The binder covers a mixed surface on a thioredoxin family protein from Enterococcus faecalis: a helical stretch bearing leucine and isoleucine side chains, flanked by loops rich in polar and charged residues.

Target sequence: MNTFTETNLDTALANTEQPKIIYFSKEGCPDCDKMNQFLTENETMLTYPVQKIELTKEKNQTKLIQLLSQHNIKTVPSFLLIKNQKRQKVELKKTKNSIQFLRLNQD

Starting design, an 80-residue minibinder: MSAEEIYKRLMKKYRKGLKEKKGLKKLAKALKKLSLKEAEELLAYMIRLEAEGKYKGSFAYQAMYLLLHSVVKEKRKAAQ

Backbone model:
């Protein structure tokens, strides 16, 4: 079963044996509030486990900001797919029966 | 100095270095020198800018926001 859970950045990056989504969220962001509710209500339709990082709770802000810069993550909500030891920015797409995470253009 | 003036001064001085660890540390140090009142007013200003859509999609804005949020939290705790 693919779950929607909250964790810290170091834990999320250390446990990558299985593909998963890192979801960056920020307190006080209305789009994040809607996304949090959507993911909670549709947990059974997830195609990957989703681990939420609450940006304002991270103790090592420098490491967090460098990671966001590395992946060109300028806004929230945002999603990073970890698969096959690679990290790739993705977009969420809901179909009738599933929540999918689609890679952005490769170029 | 108003929150807007503080924001503009900090961005002018630090914006280009925020993709590097050294630049982030310099900005964090500058933010820590603000009084609690100044830091809170700057945070409120930045929240208003984001709500108005004026700085959406700016990495520099995001970096300053996260560092400032942490600084305000620490200053509030110390004031207890």
């Amino acid at each position: 079963m693919n779950t929607f859970t909250e964790t810290n950045l170091d834990t999320a990056l250390a446990n990558t044996e299985q593909p998963k989504i890192i979801y960056f969220s920020k307190e006080g962001c209305p789009d994040c509030d809607k996304m949090n509710q959507f993911l909670t209500e549709n947990e059974t339709m997830l195609t990957y486990p989703v681990q939420k990082i609450e940006l304002t709770k991270e103790k090592n802000q420098t490491k967090l900001i460098q990671l966001l810069s590395q992946h060109n993550i300028k806004t929230v909500p945002s999603f990073l797919l970890i698969k096959n030891q690679k990290r790739q920015k993705v977009e969420l797409k809901k179909t009738k029966n599933s929540i999918q995470f689609l890679r952005l253009n490769q170029d | 100095m108003s929150a807007e003036e503080i924001y503009k001064r900090l961005m002018k001085k630090y914006r280009k270095g925020l993709k590097e660890k050294k630049g982030l540390k310099k900005l964090a140090k500058a933010l820590k020198k603000l009084s609690l009142k100044e830091a809170e007013e700057l945070l409120a200003y930045m929240i208003r800018l984001e709500a108005e859509g004026k700085y959406k999609g700016s990495f520099a804005y995001q970096a300053m926001y996260l560092l400032l949020h942490s600084v305000v939290k620490e200053k509030r705790k110390a004031a207890q």

The binder's fourth helix lies across target Leu55, Ile65 and Leu68 and reaches the loops around target Lys26 and Lys74, while its second helix meets target Thr62. All structures and outcomes here are computed predictions, not laboratory measurements. Each trial mutates the binder and is compared with the baseline, the best design so far.

## Trial 1

Lys19 to Gln with Phe59 to Asp is predicted to reduce binding. Gln19, in a loop, gains a hydrogen bond to target Ser69. On helix 4, Phe59 covers target Ile65, Leu68 and Ser69, whereas Asp59 meets only target Lys74. The lost nonpolar cover probably outweighs the new bond.

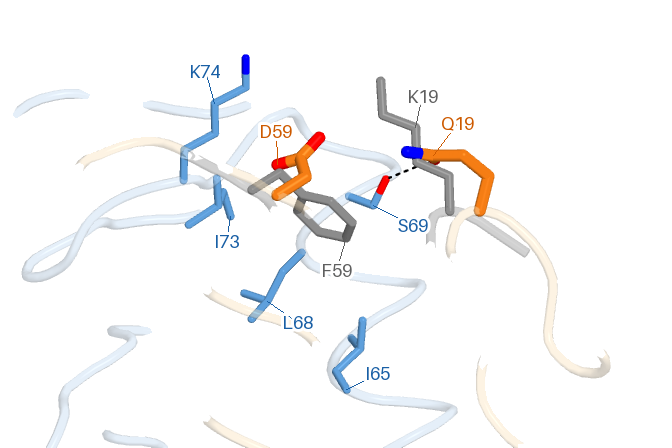
Phe59 to Asp and Lys19 to Gln near target Ile65, Leu68 and Ser69, with old side chains gray, new ones orange and target residues blue. Throughout, dashed lines are the polar contacts of just the one model drawn; the text counts only contacts that most of the models share.

## Trial 2

Leu24 to Thr with Phe59 to Met lowers modelled affinity. Thr24, on helix 2, keeps target Thr62 and hydrogen-bonds to Gln66, while Met59 lies against target Leu68, Ser69 and Lys74. Both let go of target Ile65, as does binder Leu66, which may explain the decline. Binder Gln62 also switches its hydrogen bond from target Ile73 to Lys26.

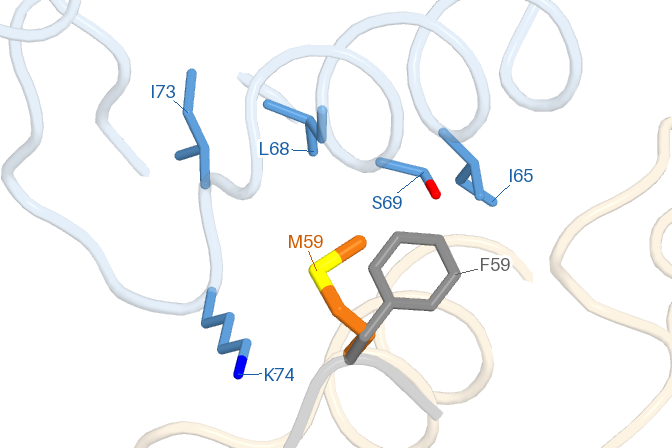
Phe59 to Met beside target Ile65, Leu68, Ser69 and Lys74.

## Trial 3

The variant with Lys21 to Leu and Leu66 to Asn has sharply reduced predicted affinity, with no reliable placement on the target. In the baseline, Lys21 rests on target Thr62, and Leu66 on target Leu55 and Ile65. A polar amide plausibly suits that greasy patch poorly, though either mutation could contribute.

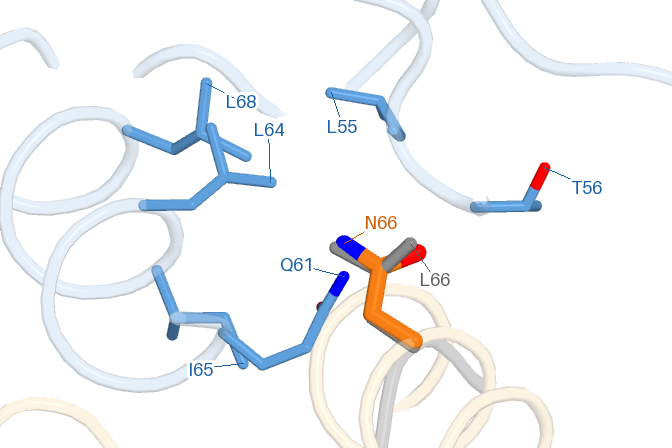
Leu66 to Asn among target Leu55, Ile65 and Leu68.

## Trial 4

Gln62 to Arg with Ala63 to Ser appears to leave computed affinity much lower, and the binding pose becomes uncertain. Gln62 normally hydrogen-bonds to the backbone of target Ile73, and Ala63 sits against target Ile65. Arginine may be too long for that bond, and serine puts a hydroxyl against hydrocarbon.

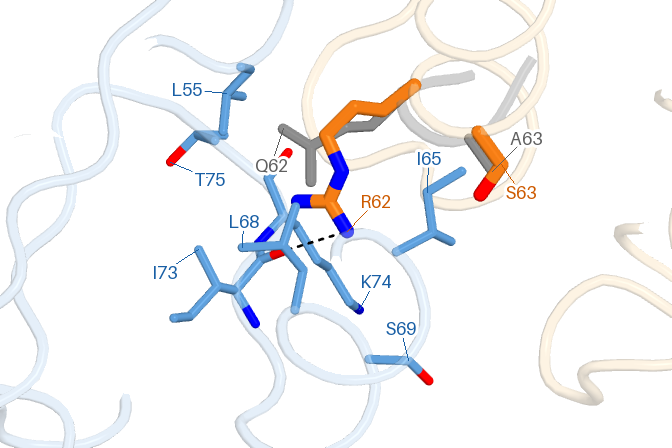
Gln62 to Arg and Ala63 to Ser near target Ile65, Ile73 and Lys74.

## Trial 5

With Ser58 to Asp and Tyr65 to Phe, the modelled complex strengthens, and both mutations enter the baseline. Phe65 lies against target Lys26 just as tyrosine did, and loop position 58 still only grazes target Lys74. Aspartate might attract that lysine, but the unchanged contacts do not explain the gain.

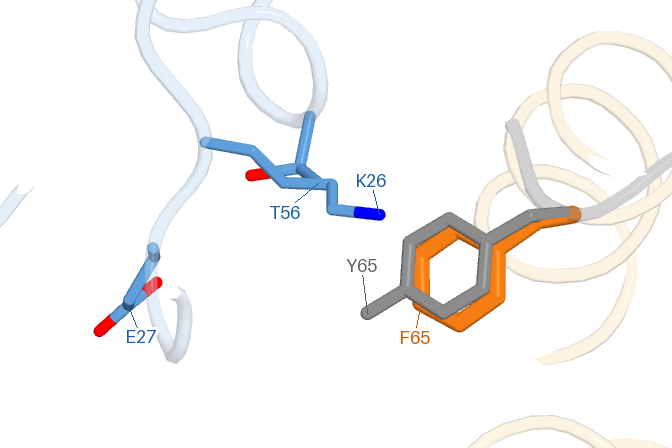
Tyr65 to Phe beside target Lys26, Glu27 and Thr56.

## Trial 6

Leu66 to Lys with Leu67 to Asn is expected to weaken the complex greatly, and no dependable pose emerges. These helix 4 leucines cover target Leu55 and Ile65. Burying a charge and an amide there would likely cost hydration with little in return.

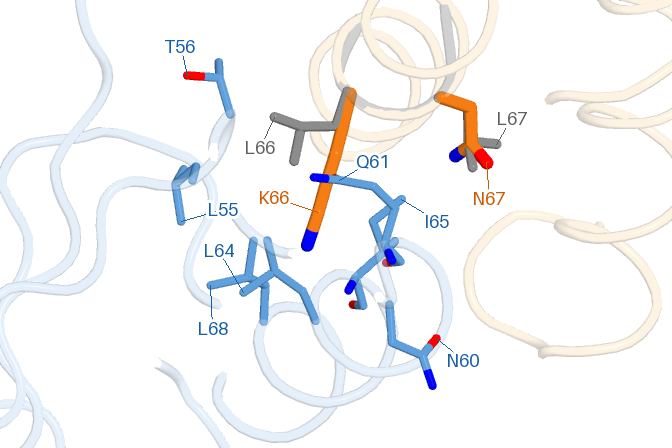
Leu66 to Lys and Leu67 to Asn, overlaid on the earlier pose, near target Leu55 and Ile65.

## Trial 7

Together, Lys19 to Leu, Leu24 to Phe and Leu66 to Phe severely reduce predicted binding, leaving the binder's position unresolved. Lys19 only brushes target Ser69, but Leu24 fits against target Thr62 and Ile65, and Leu66 against target Leu55. The new rings may be too bulky, suggesting that shape matters alongside hydrophobicity.

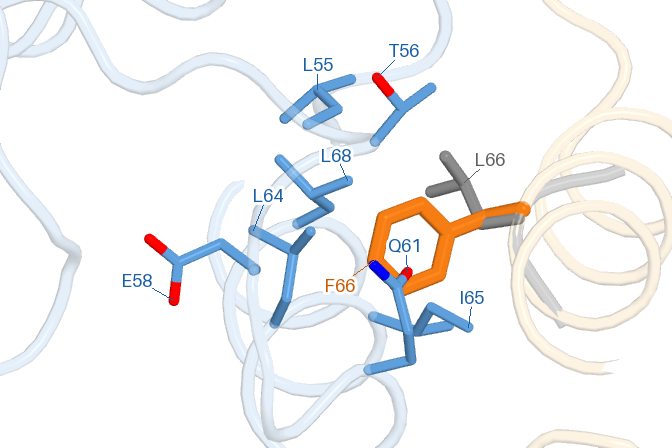
Leu66 to Phe, overlaid on the earlier pose, near target Leu55, Leu64 and Ile65.

## Trial 8

Against the baseline, Glu20 to Phe with Phe65 to Arg lowers predicted affinity steeply. Loop position 20 loses its faint contact with target Gln66. Arg65 only skims target Lys26 and Glu27, where the ring lay against the lysine. Lost packing and like-charge repulsion are plausible causes.

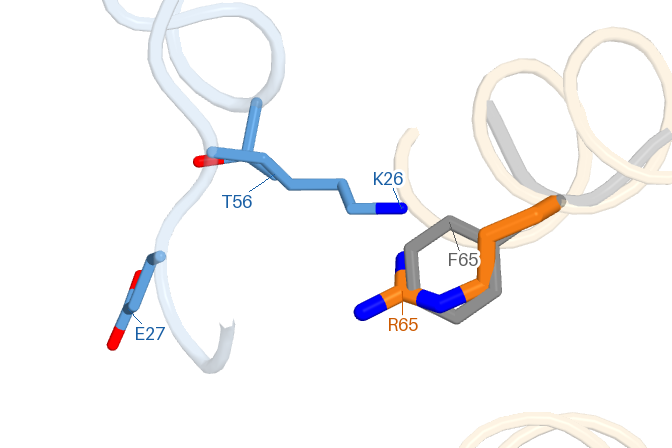
Phe65 to Arg beside target Lys26 and Glu27.

## Trial 9

Phe59 to Tyr with Ser70 to Phe is a strongly affinity-reducing change in the model. Tyr59 keeps target Ile65 and Ser69 but loses Leu68, while Phe70 settles on target Gln61. Binder Lys21 gains contact with target Thr62, but binder Lys56 loses its salt bridge to target Asp31. The added bulk may shift the binder's seating.

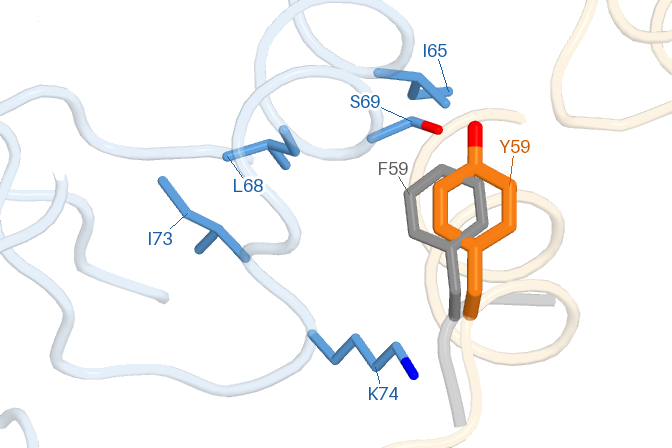
Phe59 to Tyr beside target Ile65, Leu68 and Ser69.

## Trial 10

Gly57 to Trp, Leu66 to Ala and His69 to Leu seem to leave predicted affinity far lower, without a trustworthy pose. Tryptophan could crowd the loop near target Lys74 and Thr75, alanine offers little reach toward target Leu55, and leucine replaces the histidine resting on target Thr56. Their effects cannot be separated.

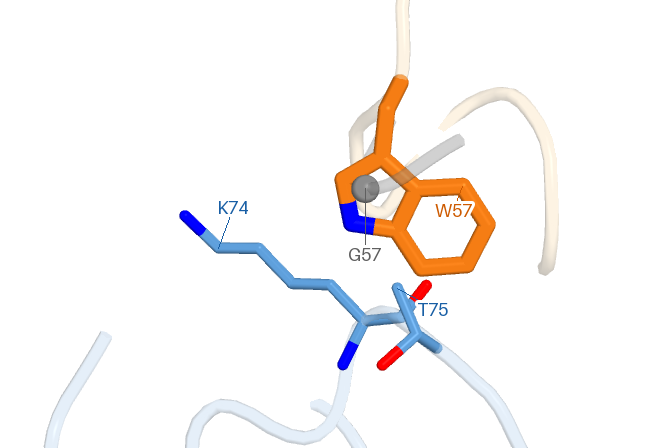
Gly57 to Trp, overlaid on the earlier pose, near target Lys74 and Thr75.

## Trial 11

Owing to Glu20 to Lys and Leu24 to Ile, the predicted complex strengthens, and the pair joins the baseline. Lys20 makes no lasting target contact, where glutamate grazed target Gln66. Ile24 covers target Thr62 and Ile65 as leucine did. Its branching might fit better, but the contacts do not reveal which mutation helps.

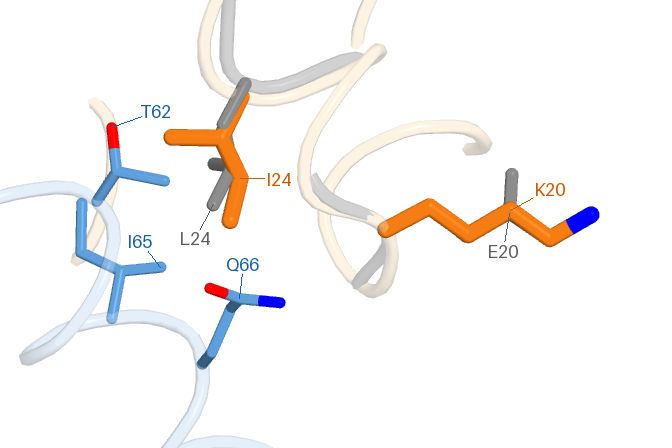
Leu24 to Ile and Glu20 to Lys near target Thr62, Ile65 and Gln66.

## Trial 12

Asp58 to Asn, Phe65 to Leu and Leu67 to Asp are expected to weaken the complex greatly, and the pose is no longer well defined. The trial removes a charge near target Lys74 and the ring against target Lys26. It also puts a carboxylate where leucine met target Ile65, probably the harshest mismatch.

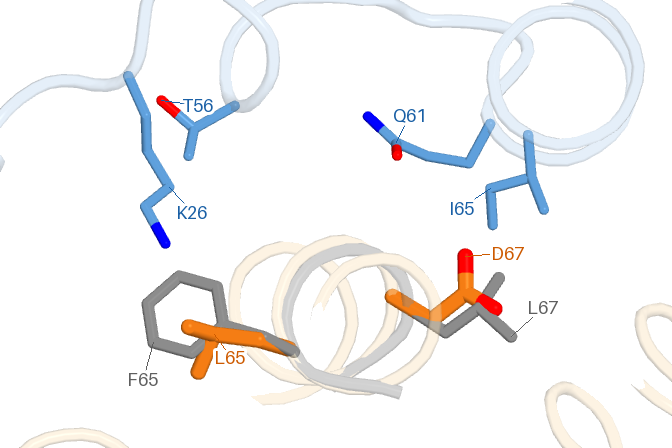
Leu67 to Asp and Phe65 to Leu, overlaid on the earlier pose, near target Ile65 and Lys26.

## Trial 13

In this binder, Leu18 to Asp, Lys21 to Gln and Phe59 to Glu cut predicted binding sharply. Position 18, on helix 1, loses a marginal contact with target Ile65, and Gln21 loosens from target Thr62 and Gln66. Glu59 hydrogen-bonds to target Ser69 but abandons Ile65 and Leu68. Again, a polar bond seems a poor substitute for the ring.

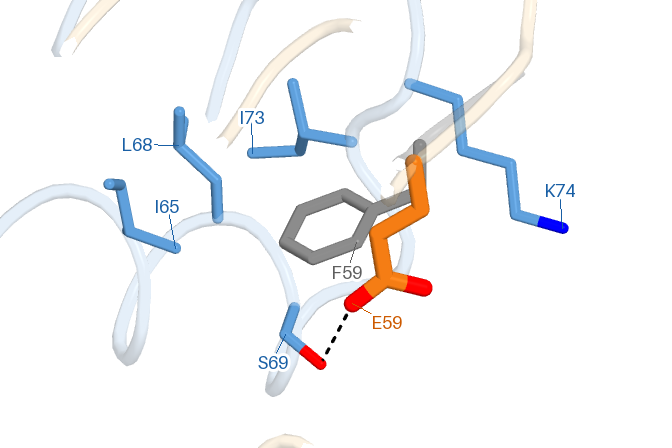
Phe59 to Glu beside target Ile65, Leu68 and Ser69.

## Trial 14

Ala28 to Val with Val72 to Ile lowers computed affinity. Neither position, on helices 2 and 4 respectively, holds a target contact before or after, though binder Lys21 slips off target Gln66. The larger side chains may disturb the binder's own packing.

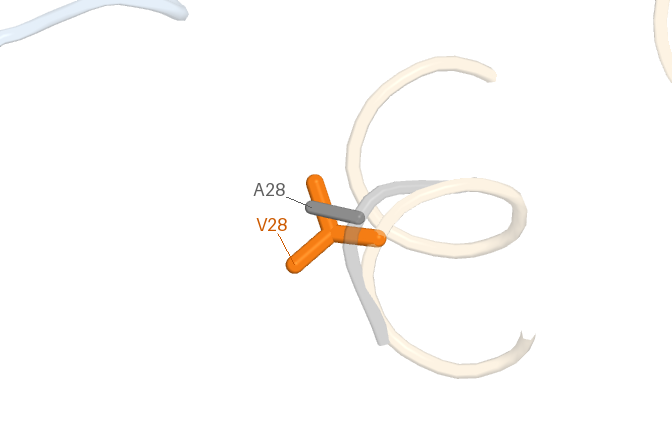
Ala28 to Val, with no target residue close enough to draw.

## Trial 15

The variant with Tyr14 to His and Lys21 to Glu is roughly neutral for predicted affinity, so the baseline stands. Position 14, on helix 1, stays clear of the target. Glu21 gives up target Gln66 but keeps Thr62, suggesting that this contact needs no positive charge.

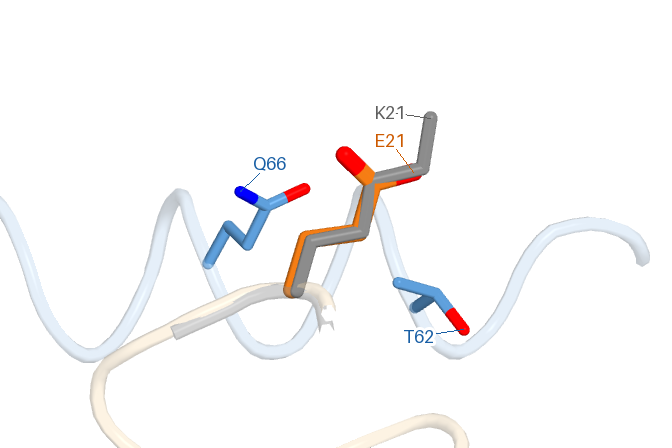
Lys21 to Glu beside target Thr62 and Gln66.

## Trial 16

Lys21 to Glu with Val72 to Ile appears to leave modelled affinity lower. Glu21 again retains only target Thr62, and Ile72 makes no stable target contact. Suspicion falls on Ile72, shared with trial 14, although the contacts offer no mechanism.

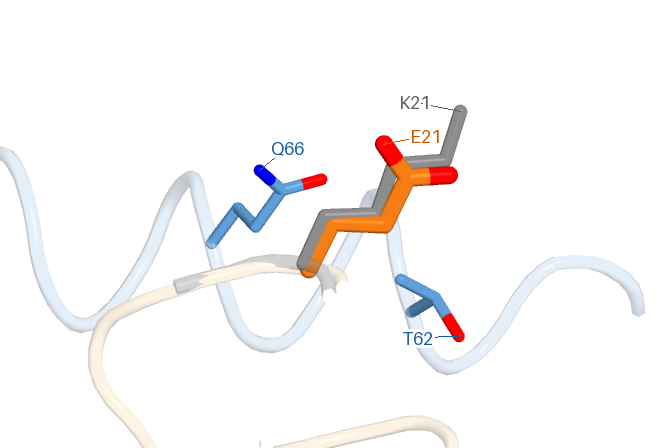
Lys21 to Glu near target Thr62 and Gln66.

## Trial 17

With Lys21 to Glu and Tyr55 to Val, the predicted complex holds about as before, and neither mutation is kept. Loop position 55 does not engage the target, and Glu21 again keeps target Thr62 without Gln66. This supports the inference that Ile72 causes the decline in trial 16.

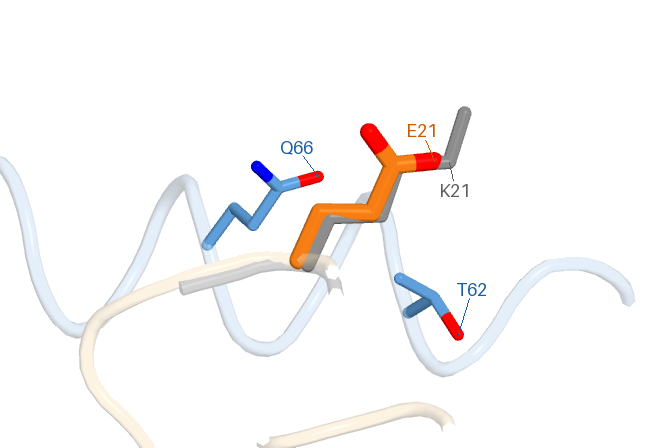
Lys21 to Glu alongside target Thr62 and Gln66.

## Trial 18

Lys26 to Arg with Lys32 to Arg is expected to leave binding essentially unchanged, and the baseline stays. Both mutations, on binder helix 2, preserve charge at positions with no persistent target contact.

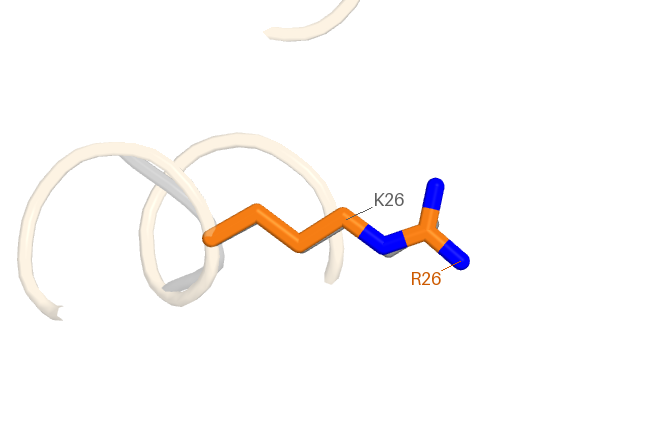
Binder Lys26 to Arg, with no target residue close enough to draw.

## Trial 19

Lys32 to Arg, Phe65 to Tyr and Leu68 to Thr together boost predicted binding and are kept. Binder positions 32 and 68 remain off the interface. Tyr65 still lies against target Lys26 and adds a hydrogen bond to the backbone of target Glu27. Binder His69 also bonds to Glu27, and binder Glu50 gains packing against target Lys26 and Cys29. These gains seem to outweigh lost contacts from binder Lys21 to target Gln66 and binder Gln62 to target Lys74. The starting design's Tyr65 lacked the backbone bond, so its value may depend on the surrounding mutations.

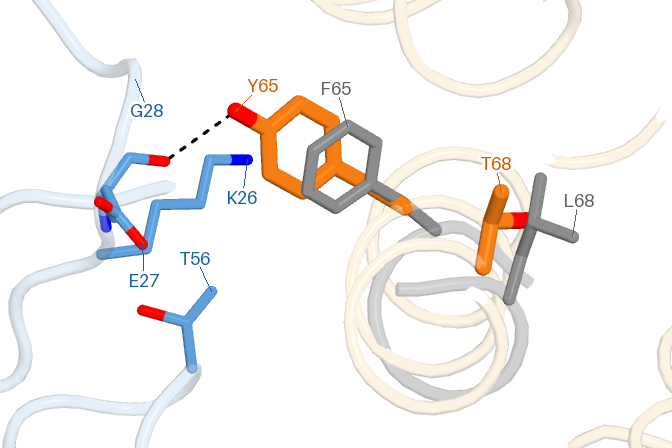
Phe65 to Tyr and Leu68 to Thr near target Lys26, Glu27 and Gly28.

## What the target favors

The best design comes from trial 19, with a confidently modelled interface and far better predicted binding than the start. It carries Glu20 to Lys, Leu24 to Ile, Lys32 to Arg, Ser58 to Asp and Leu68 to Thr.

Final sequence: MSAEEIYKRLMKKYRKGLKKKKGIKKLAKALRKLSLKEAEELLAYMIRLEAEGKYKGDFAYQAMYLLTHSVVKEKRKAAQ

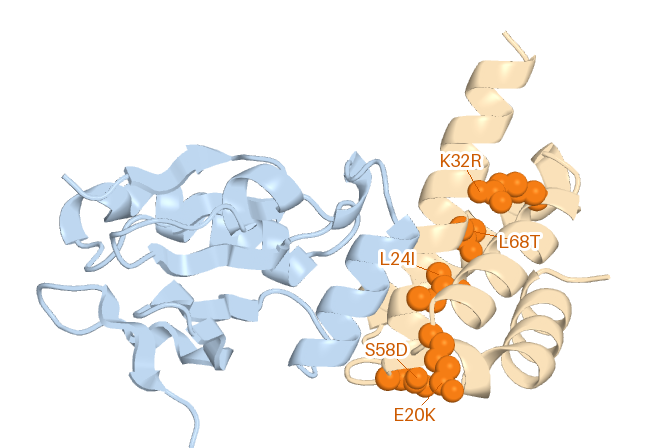
The final complex, with the target pale blue, the binder pale orange and side chains that differ from the start as orange spheres.

The predictions favor close nonpolar cover of target Ile65, Leu68 and Leu55. On the binder, that means phenylalanine at 59, alanine at 63, leucines at 66 and 67, and isoleucine or leucine at 24. Around this core, they favor an aromatic ring at 65 against target Lys26, Gln62 bonded to the target Ile73 backbone, and His69 reaching target Glu27. Binder Glu50 and Lys56 supply salt bridges to target Lys26 and Asp31.

Binder position 21 appears to tolerate charge reversal. Because mutations always come in groups, the cautions are inferences: avoid polar or charged side chains over the nonpolar patch, larger rings at 24, 59 or 66, and isoleucine at 72. Above all, the predictions argue against giving up packing on target Ile65 and Leu68 for a peripheral hydrogen bond.